The target is an OmpH family outer membrane protein from Flavivirga.

Target sequence: MNLQKTILSLLFFIIASSVTFAQQDVDSQINDLIKKDNVMLTENDKSLKLTEEQTLKLKEAYKKLVLFENDLPRSKKKKKEAYREAMTPILSETMAYKRSLLTSKQLAAYNAYDAR

Starting nanobody, numbered sequentially along the chain like the target: QVQLQESGGGLVQAGGSLRLSCAASGHSFRTYPMGWFRQAPGKEREFVGAISGREGITSYADSVKDRFTISRDNAKNTVYLEMNNLKPEDTAVYYCAALDFPFIDTSDPDLYDYWGQGTQVTVSS

Backbone model:
Amino acid sequence: MNLQKTILSLLFFIIASSVTFAQQDVDSQINDLIKKDNVMLTENDKSLKLTEEQTLKLKEAYKKLVLFENDLPRSKKKKKEAYREAMTPILSETMAYKRSLLTSKQLAAYNAYDAR
Amino acid sequence: QVQLQESGGGLVQAGGSLRLSCAASGHSFRTYPMGWFRQAPGKEREFVGAISGREGITSYADSVKDRFTISRDNAKNTVYLEMNNLKPEDTAVYYCAALDFPFIDTSDPDLYDYWGQGTQVTVSS
């Protein structure tokens, strides 16, 4: 087996491992955001939990949000004003979409929790 | 301004358990995500796990998942790290840290604003 083929195999292994690790981190971050929503929604009424359909739709939006943050340069993350400026548009879109998915009762519960 | 103080470190035999505490004072405790990090000699500070503010949602590094549990007691302004089935590789100085900003990824130590002084955990074989 020649050296060049061995080096390429090691590079594919490293790249594949990094992609696999990043994908697992992304899924875990998305799931944590959903869990956070359900804690907020169900503090006073367990029936207000996200439905399966709401969860699937919201996970798609959170994937975009999580990937966007992960792709930001570290220099922007280290400067809170730069981070805030970069993140505000996608955070605003994600929150508007979440509100469009929630029932009136769910939205009231979420807003009450968030305001406290 | 948030001030953090770890306690509960010590010497423990492999397979044993230990509970660390992180007492917070100053700014509002309930709104801050809290993280646990550790640093072994000659290594960089590494992520152990984090807990969100009031919601209490936890995340963990793969190396400690299923062995370590983070919880918080907002009445006491305290975050805990329950460590079970300890291994010699867990030997490190353990730090708690607090964010004052809503990052989604809480695993990067460079983004944390406030740090405790650390507590030594030593796991003997």
């Amino acid at each position: 087996m020649n050296l060049q083929k061995t080096i390429l195999s090691l590079l594919f292994f490293i790249i594949a491992s990094s992609v696999t690790f990043a994908q697992q981190d992304v899924d875990s971050q998305i799931n944590d955001l959903i869990k956070k929503d359900n804690v907020m929604l169900t503090e006073n009424d367990k029936s207000l939990k996200l439905t399966e359909e709401q969860t699937l739709k919201l996970k798609e939006a959170y994937k975009k949000l999580v990937l966007f943050e992960n792709d930001l340069p570290r220099s922007k993350k280290k400067k809170k004003e730069a981070y805030r400026e970069a993140m505000t548009p996608i955070l605003s879109e994600t929150m508007a979409y979440k509100r469009s998915l929630l029932t009136s009762k769910q939205l009231a519960a979420y807003n009450a929790y968030d305001a406290r | 301004q948030v001030q953090l103080q770890e306690s509960g470190g010590g010497l423990v035999q492999a397979g044993g358990s230990l509970r660390l505490s992180c007492a917070a004072s100053g700014h509002s405790f309930r709104t801050y995500p809290m993280g646990w990090f550790r640093q072994a000699p000659g290594k960089e500070r590494e992520f152990v796990g984090a807990i969100s503010g009031r919601e209490g949602i936890t995340s963990y590094a793969d190396s400690v998942k299923d062995r370590f549990t983070i919880s918080r007691d907002n009445a006491k302004n305290t975050v805990y790290l329950e460590m079970n089935n300890l291994k010699p590789e867990d030997t490190a100085v353990y730090y708690c840290a607090a964010l004052d900003f809503p990052f989604i990824d809480t695993s990067d130590p460079d983004l944390y604003d406030y740090w405790g002084q650390g507590t030594q955990v030593t796991v003997s074989s």

Every structure here is computed, and every gain or loss in binding is an estimate, with nothing measured.

Would the nanobody edits Asp110Tyr/Leu111Arg improve, impair or maintain binding? They likely impair it. In the binder's CDR3 loop, Asp110 forms salt bridges with the target's Arg74 and Lys78, while Leu111 rests against Lys77 and Lys78. The variant cannot be placed reliably, but removing a negative charge and adding a positive one plausibly suits this basic patch poorly. The starting sequence remains the working design.

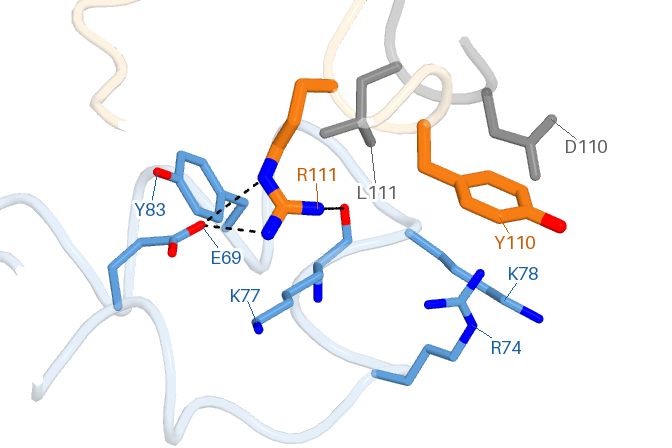
Asp110Tyr/Leu111Arg near the target's Arg74, Lys77 and Lys78, with old side chains gray, new ones orange and target residues blue. These views use one predicted model apiece and draw its polar contacts as dashes; a bond that most other predictions lack is treated as absent in the text.

How does Ile57Val/Phe103Leu compare with the working design in affinity? It is predicted to outperform it, and both edits are kept. Val57 in CDR2 still lies against the target's Asp32, Lys35 and Lys36, and Leu103 in CDR3 still meets Tyr83. Smaller hydrophobic side chains may let the loops settle differently: the binder's Arg54 and Glu55 gain hydrogen bonds to the target's Asp114 and Tyr113, respectively, although its Asp113 loses a salt bridge to Lys80.

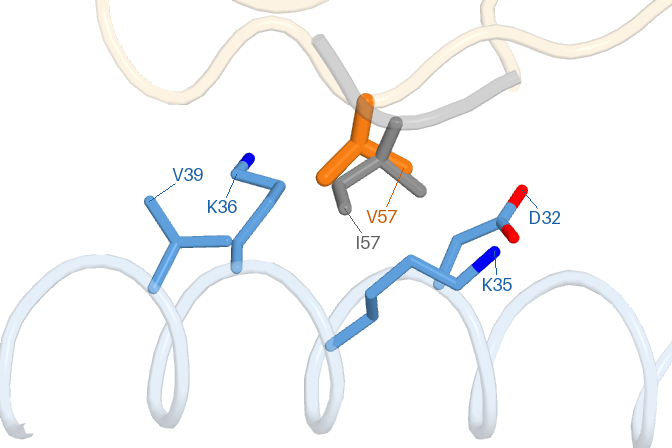
Ile57Val beside the target's Asp32, Lys35, Lys36 and Val39.

Does Pro102Arg/Leu103Arg undermine what the working design does well? No, it is predicted to build on it, and the pair is carried forward. Pro102 had a backbone hydrogen bond to the target's Tyr83 and touched Leu91, whereas Arg102 only grazes Tyr83. Arg103 keeps its own Tyr83 contact and hydrogen-bonds to the backbone of Lys77. That bond may help, but the binder also repositions, so the cause is uncertain.

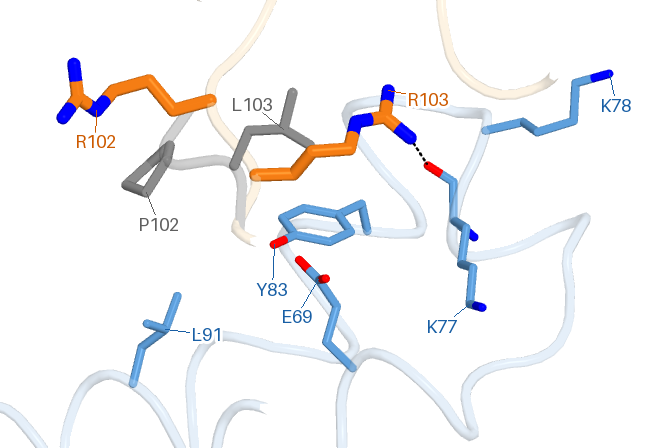
Pro102Arg/Leu103Arg with the target's Lys77, Tyr83 and Leu91.

Does Ser59Leu/Leu111Trp favour or disfavour binding? It strongly disfavours it in the prediction and is dropped. Leu59 in CDR2 leans on the target's Gln24, which serine hardly reached, and Trp111 adds Arg74 to leucine's contacts with Lys77 and Lys78. The binder's Ile104 loses touch with the target's Val66, but the contacts do not explain so large a decline.

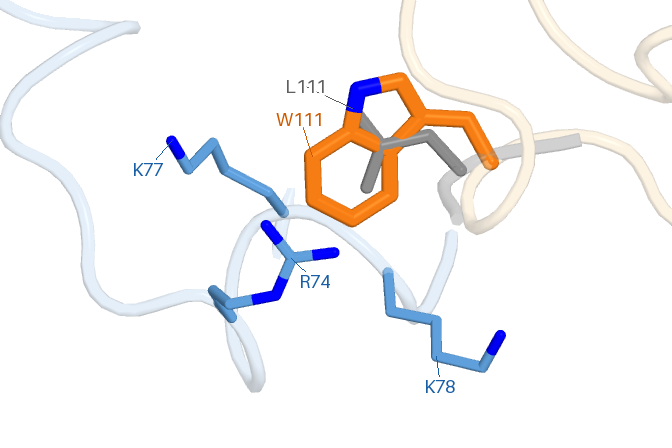
Leu111Trp against the target's Arg74, Lys77 and Lys78.

What would you estimate for Phe101His/Arg103Leu? It likely improves binding, and it becomes the working design. Phe101 lay against the target's Lys79, Lys80 and Tyr83. His101 sits against Lys78, Lys80 and Tyr83 and takes over the hydrogen bond to the Lys77 backbone, while the restored Leu103 touches Lys77 and Tyr83. In CDR1, the binder's Tyr32 gains a hydrogen bond to Lys80. Histidine may supply both a ring and a polar group, leaving position 103 free to be hydrophobic, though this step does not separate the edits.

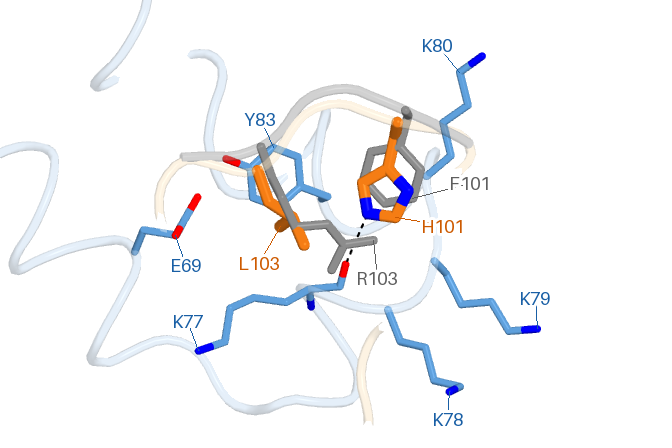
Phe101His/Arg103Leu among the target's Lys77, Lys78, Lys79, Lys80 and Tyr83.

Where does His101Asp/Asp105Tyr stand against the working design? Its predicted affinity falls far short. Asp101 trades histidine's contacts for a salt bridge to the target's Arg84. Asp105 touched the target's Gln29 and hydrogen-bonded through its backbone to Glu69, whereas Tyr105 bonds to Asp32. The binder moves and its Leu103 leaves Tyr83, suggesting that the new bonds come at the expense of CDR3's fit.

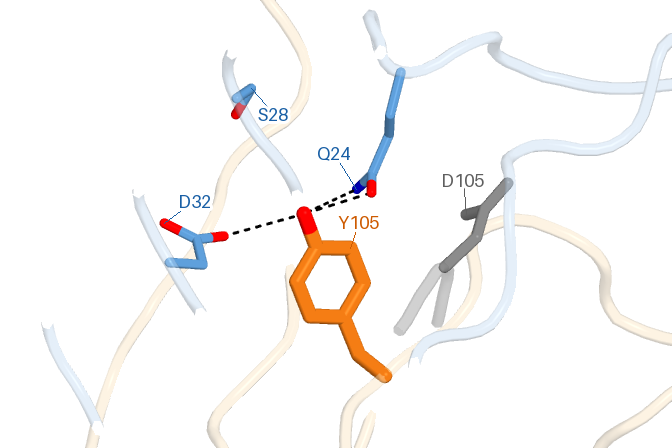
Asp105Tyr near the target's Gln24, Ser28 and Asp32, with the old binder overlaid on the new pose.

Does Glu55Met/Thr58His, in CDR2, weaken the working design's hold? Yes, it is predicted to. Glu55 lay along the target's Lys36 and Val39, while Met55 reaches Lys36, Met40 and Tyr113. His58, like threonine, scarcely meets the target's Asp32. Methionine looks suited to these greasy neighbours, but the binder's Arg54 loses its hydrogen bonds with Tyr113, which may cost more.

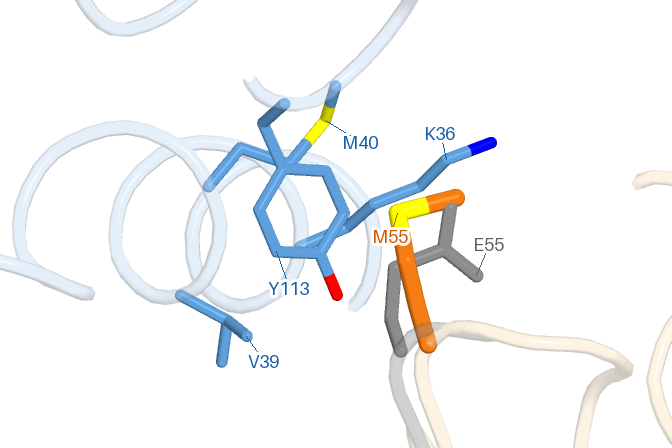
Glu55Met with the target's Lys36, Val39, Met40 and Tyr113.

Is binding favoured or disfavoured by Val57Tyr/Leu111Glu? It is heavily disfavoured in the calculation, which finds no trustworthy arrangement for the complex. Tyrosine may be too bulky for valine's place against the target's Asp32, Lys35 and Lys36. Glutamate complements the charges of Arg74, Lys77 and Lys78, but gives up leucine's hydrophobic fit against their long side chains. Either edit could be responsible.

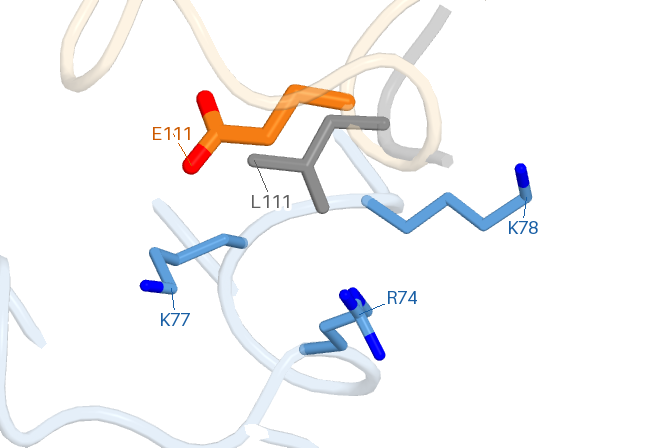
Leu111Glu near the target's Arg74, Lys77 and Lys78, with the variant laid onto the earlier pose.

Would Asp100Trp/Asp105His raise, lower or preserve affinity? It likely lowers it sharply. Asp100 was only marginally in touch with the target's Lys80, and tryptophan finds no lasting partner. His105 hydrogen-bonds to the target's Ser28, Gln29 and Asp32, yet the binder's backbone at both 104 and 105 lets go of Glu69. New bonds seem a poor substitute for that anchor.

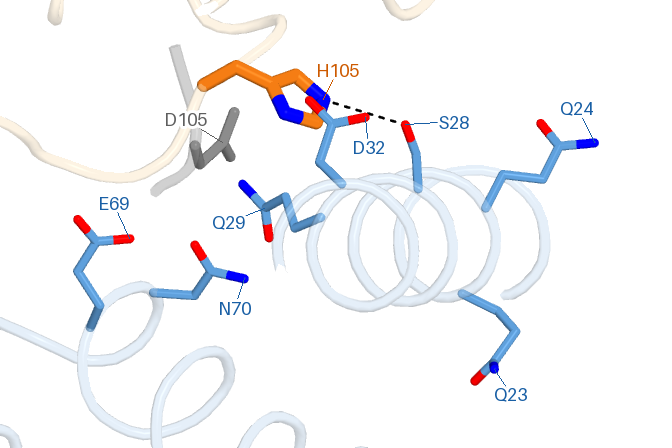
Asp105His with the target's Ser28, Gln29, Asp32 and Glu69.

How does Val57Thr/Ser107Thr measure up? It is predicted to bind far less well, with no dependable placement on the target. Ser107 in CDR3 only skimmed the target's Gln24. Threonine at 57 keeps valine's shape but replaces a methyl with a hydroxyl, which may sit badly against the carbon stems of the target's Lys35 and Lys36. An effect of Thr107 on its loop cannot be excluded.

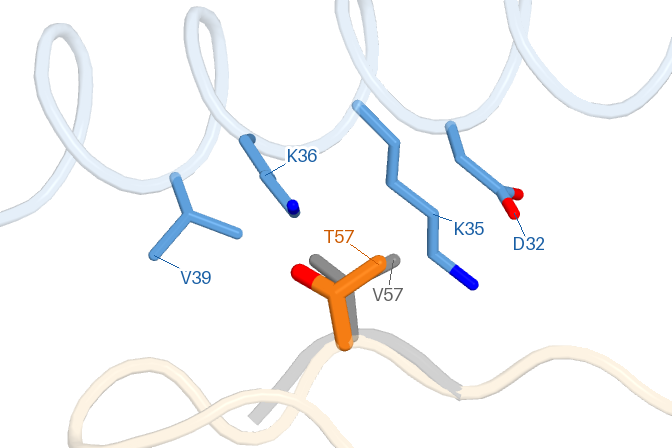
Val57Thr beside the target's Asp32, Lys35 and Lys36, with the variant laid onto the earlier pose.

Does Arg54Phe/Leu111Arg erode the working design's strengths? Yes, severely in the prediction, and the binder's position becomes uncertain. Phenylalanine removes a positive charge near the target's Arg116, but cannot make arginine's side-chain hydrogen bond to the target's Tyr113 backbone. Meanwhile, arginine at 111 brings a like charge to Arg74, Lys77 and Lys78, so both ends of the interface may suffer.

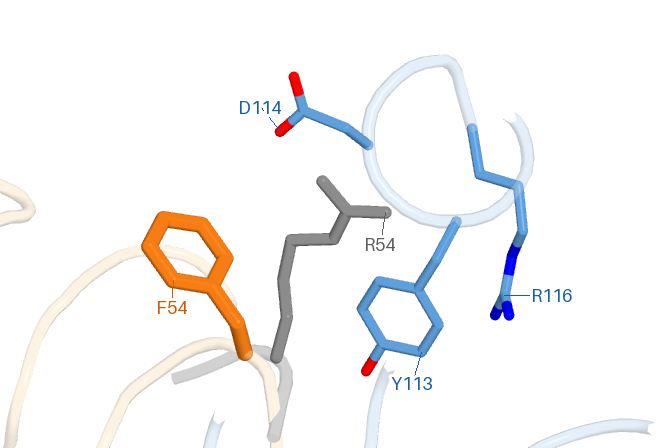
Arg54Phe near the target's Tyr113, Asp114 and Arg116, with the variant laid onto the earlier pose.

Does Ser107Lys/Leu111Tyr work for or against binding? It is computed to work strongly against it. Lys107 merely brushes the target's Asp25, much as serine did Gln24. Tyr111 retains leucine's partners and adds a hydrogen bond to the target's Arg74. Elsewhere, the binder's Tyr32 releases Lys80 and its Ile104 leaves Leu33. As with tryptophan, a ring at 111 may disturb the wider fit, though neither was tried alone.

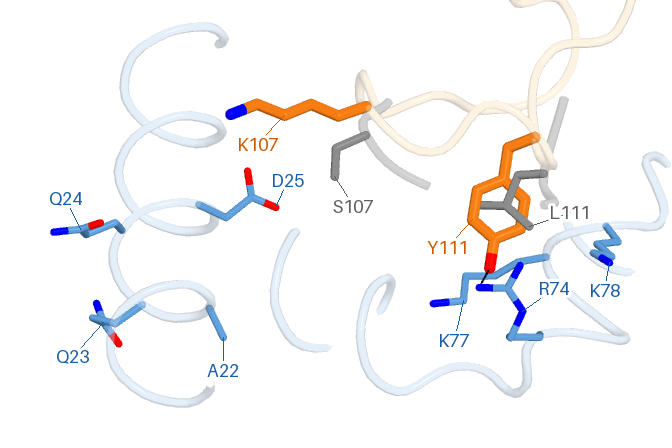
Ser107Lys/Leu111Tyr with the target's Gln24, Asp25, Arg74, Lys77 and Lys78.

Is Glu55Phe/Asp100Asn likely to improve, impair or maintain binding? A large impairment is likely. Phe55 abandons the target's Lys36 and Val39 for Lys35, while Asn100 stays at the fringe of Lys80. The binder's Arg54 loses its contact with Arg116 and the bond from its own backbone to Tyr113. As with methionine, a hydrophobic residue at 55 may unsettle its neighbour, and the lost negative charges may matter too.

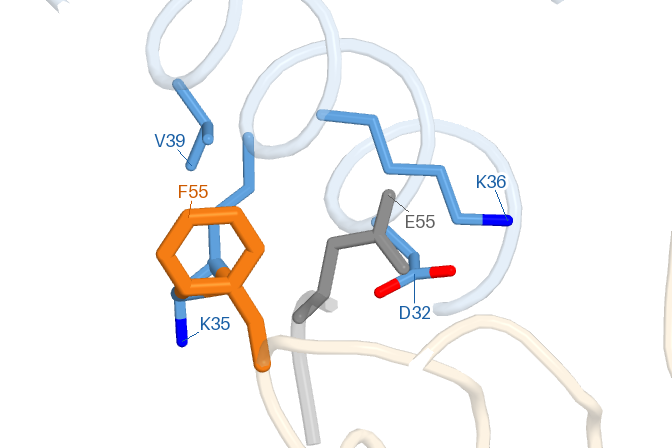
Glu55Phe near the target's Lys35, Lys36 and Val39, with the old binder overlaid on the new pose.

How does Tyr32His/Tyr112Gln compare with the working design? It falls well below it in predicted affinity. The binder's Tyr32 hydrogen-bonded to the target's Lys80, and its Tyr112 in CDR3 just reached Lys78. Neither replacement keeps a stable contact. The binder shifts, with Ile104 losing the target's Leu33 and Glu69, so these tyrosines may also help hold CDR3 in place.

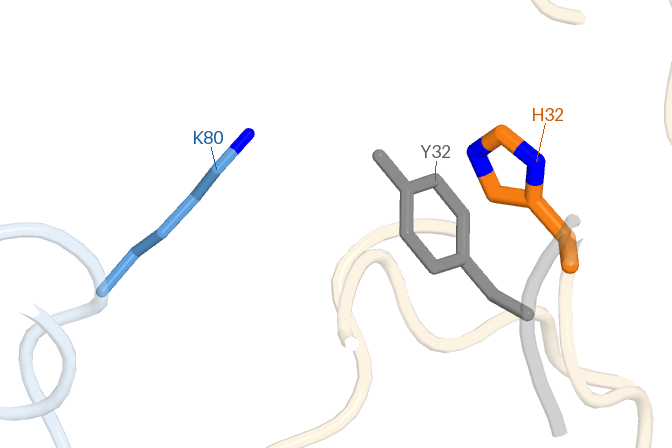
Tyr32His beside the target's Lys80.

Does Val57Gly/Asp110Trp undercut the working design? Yes, the predicted loss is large, and no convincing complex emerges. Glycine removes the side chain that met the target's Asp32, Lys35 and Lys36. Tryptophan cannot reproduce the salt bridge to Arg74 made by Asp110, whose backbone also bonded to Lys78. Each edit plausibly removes a foothold.

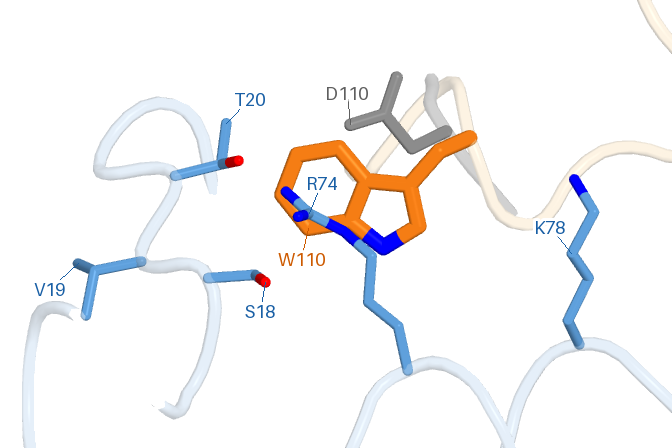
Asp110Trp near the target's Arg74 and Lys78, with the variant laid onto the earlier pose.

Does Arg54Lys/Asp105Pro help or hinder binding? It is expected to hinder it greatly. Lys54 preserves arginine's hydrogen bonds with the target's Tyr113 and adds bonds to the backbone of Asp114 and Arg116. Pro105, however, has no backbone NH to donate and keeps no regular contact. The binder reorients, and its Ile104 loses the target's Leu65 and Glu69. That makes proline the likelier culprit, though this is an inference.

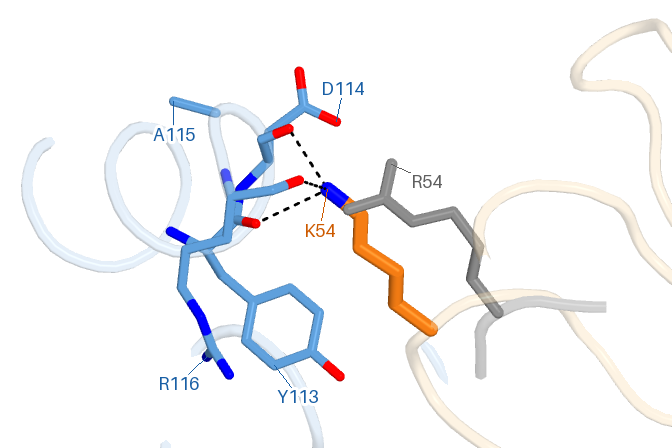
Arg54Lys with the target's Tyr113, Asp114 and Arg116.

What would you expect from Ser107Tyr/Asp113Met? It likely impairs binding substantially. Unlike serine, Tyr107 spreads over the target's Asp25, Ser28 and Gln29 and hydrogen-bonds to Asp32. In CDR3, Met113 exchanges aspartate's salt bridge to the target's Lys78 for contact with Lys80. The binder moves, breaking the hydrogen bonds from His101 to Lys77 and from Tyr32 to Lys80. The added surface apparently fails to make up for these losses.

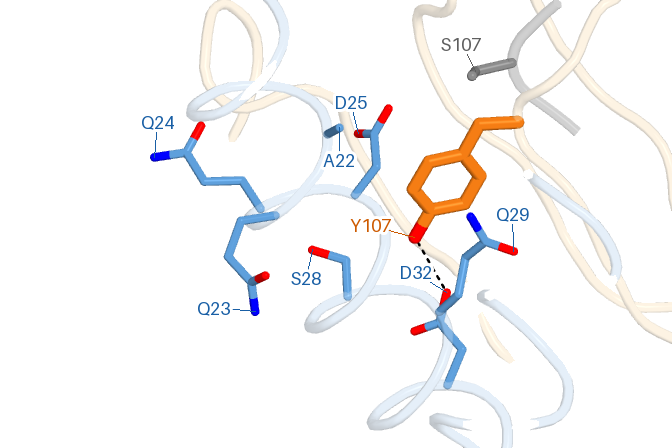
Ser107Tyr against the target's Asp25, Ser28, Gln29 and Asp32.

The best design overall is the one reached at the fifth step, carrying Ile57Val/Phe101His/Pro102Arg/Phe103Leu. It is predicted to bind far better than the start, and its interface is modelled with confidence.

Final sequence: QVQLQESGGGLVQAGGSLRLSCAASGHSFRTYPMGWFRQAPGKEREFVGAISGREGVTSYADSVKDRFTISRDNAKNTVYLEMNNLKPEDTAVYYCAALDHRLIDTSDPDLYDYWGQGTQVTVSS

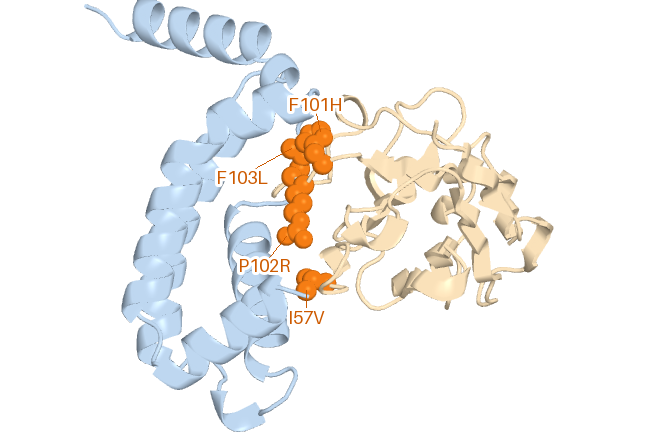
The whole final complex, with the target pale blue, the binder pale orange and side chains that differ from the start as orange spheres.

What does this target want from a binder? Since edits always came in pairs, single-position preferences remain inferences. Facing the target's basic stretch from Arg74 to Lys80, the predictions favour aspartates at binder positions 108, 110 and 113, leucine at 111, and a hydrogen-bonding tyrosine at 32. Beside the target's Lys77 and Tyr83, they favour histidine at 101 with leucine at 103. Arg102 accompanies these, without a clear role of its own.

The binder's Ile104 supplies hydrophobic contact with the target's Leu33 and Leu65, and its backbone joins that of Asp105 in holding Glu69. In CDR2, the predictions favour a compact hydrophobic valine at 57, glutamate at 55 beside the target's Lys36, and a hydrogen-bond donor such as arginine at 54 for the target's Tyr113 backbone.

They argue against aromatic or charged residues at 111, removing the interface acids, and making 57 bulky, polar or glycine. They also discourage extra contacts around the target's Gln24 to Asp32 when these cost the binder its established hold on Glu69 and Lys80.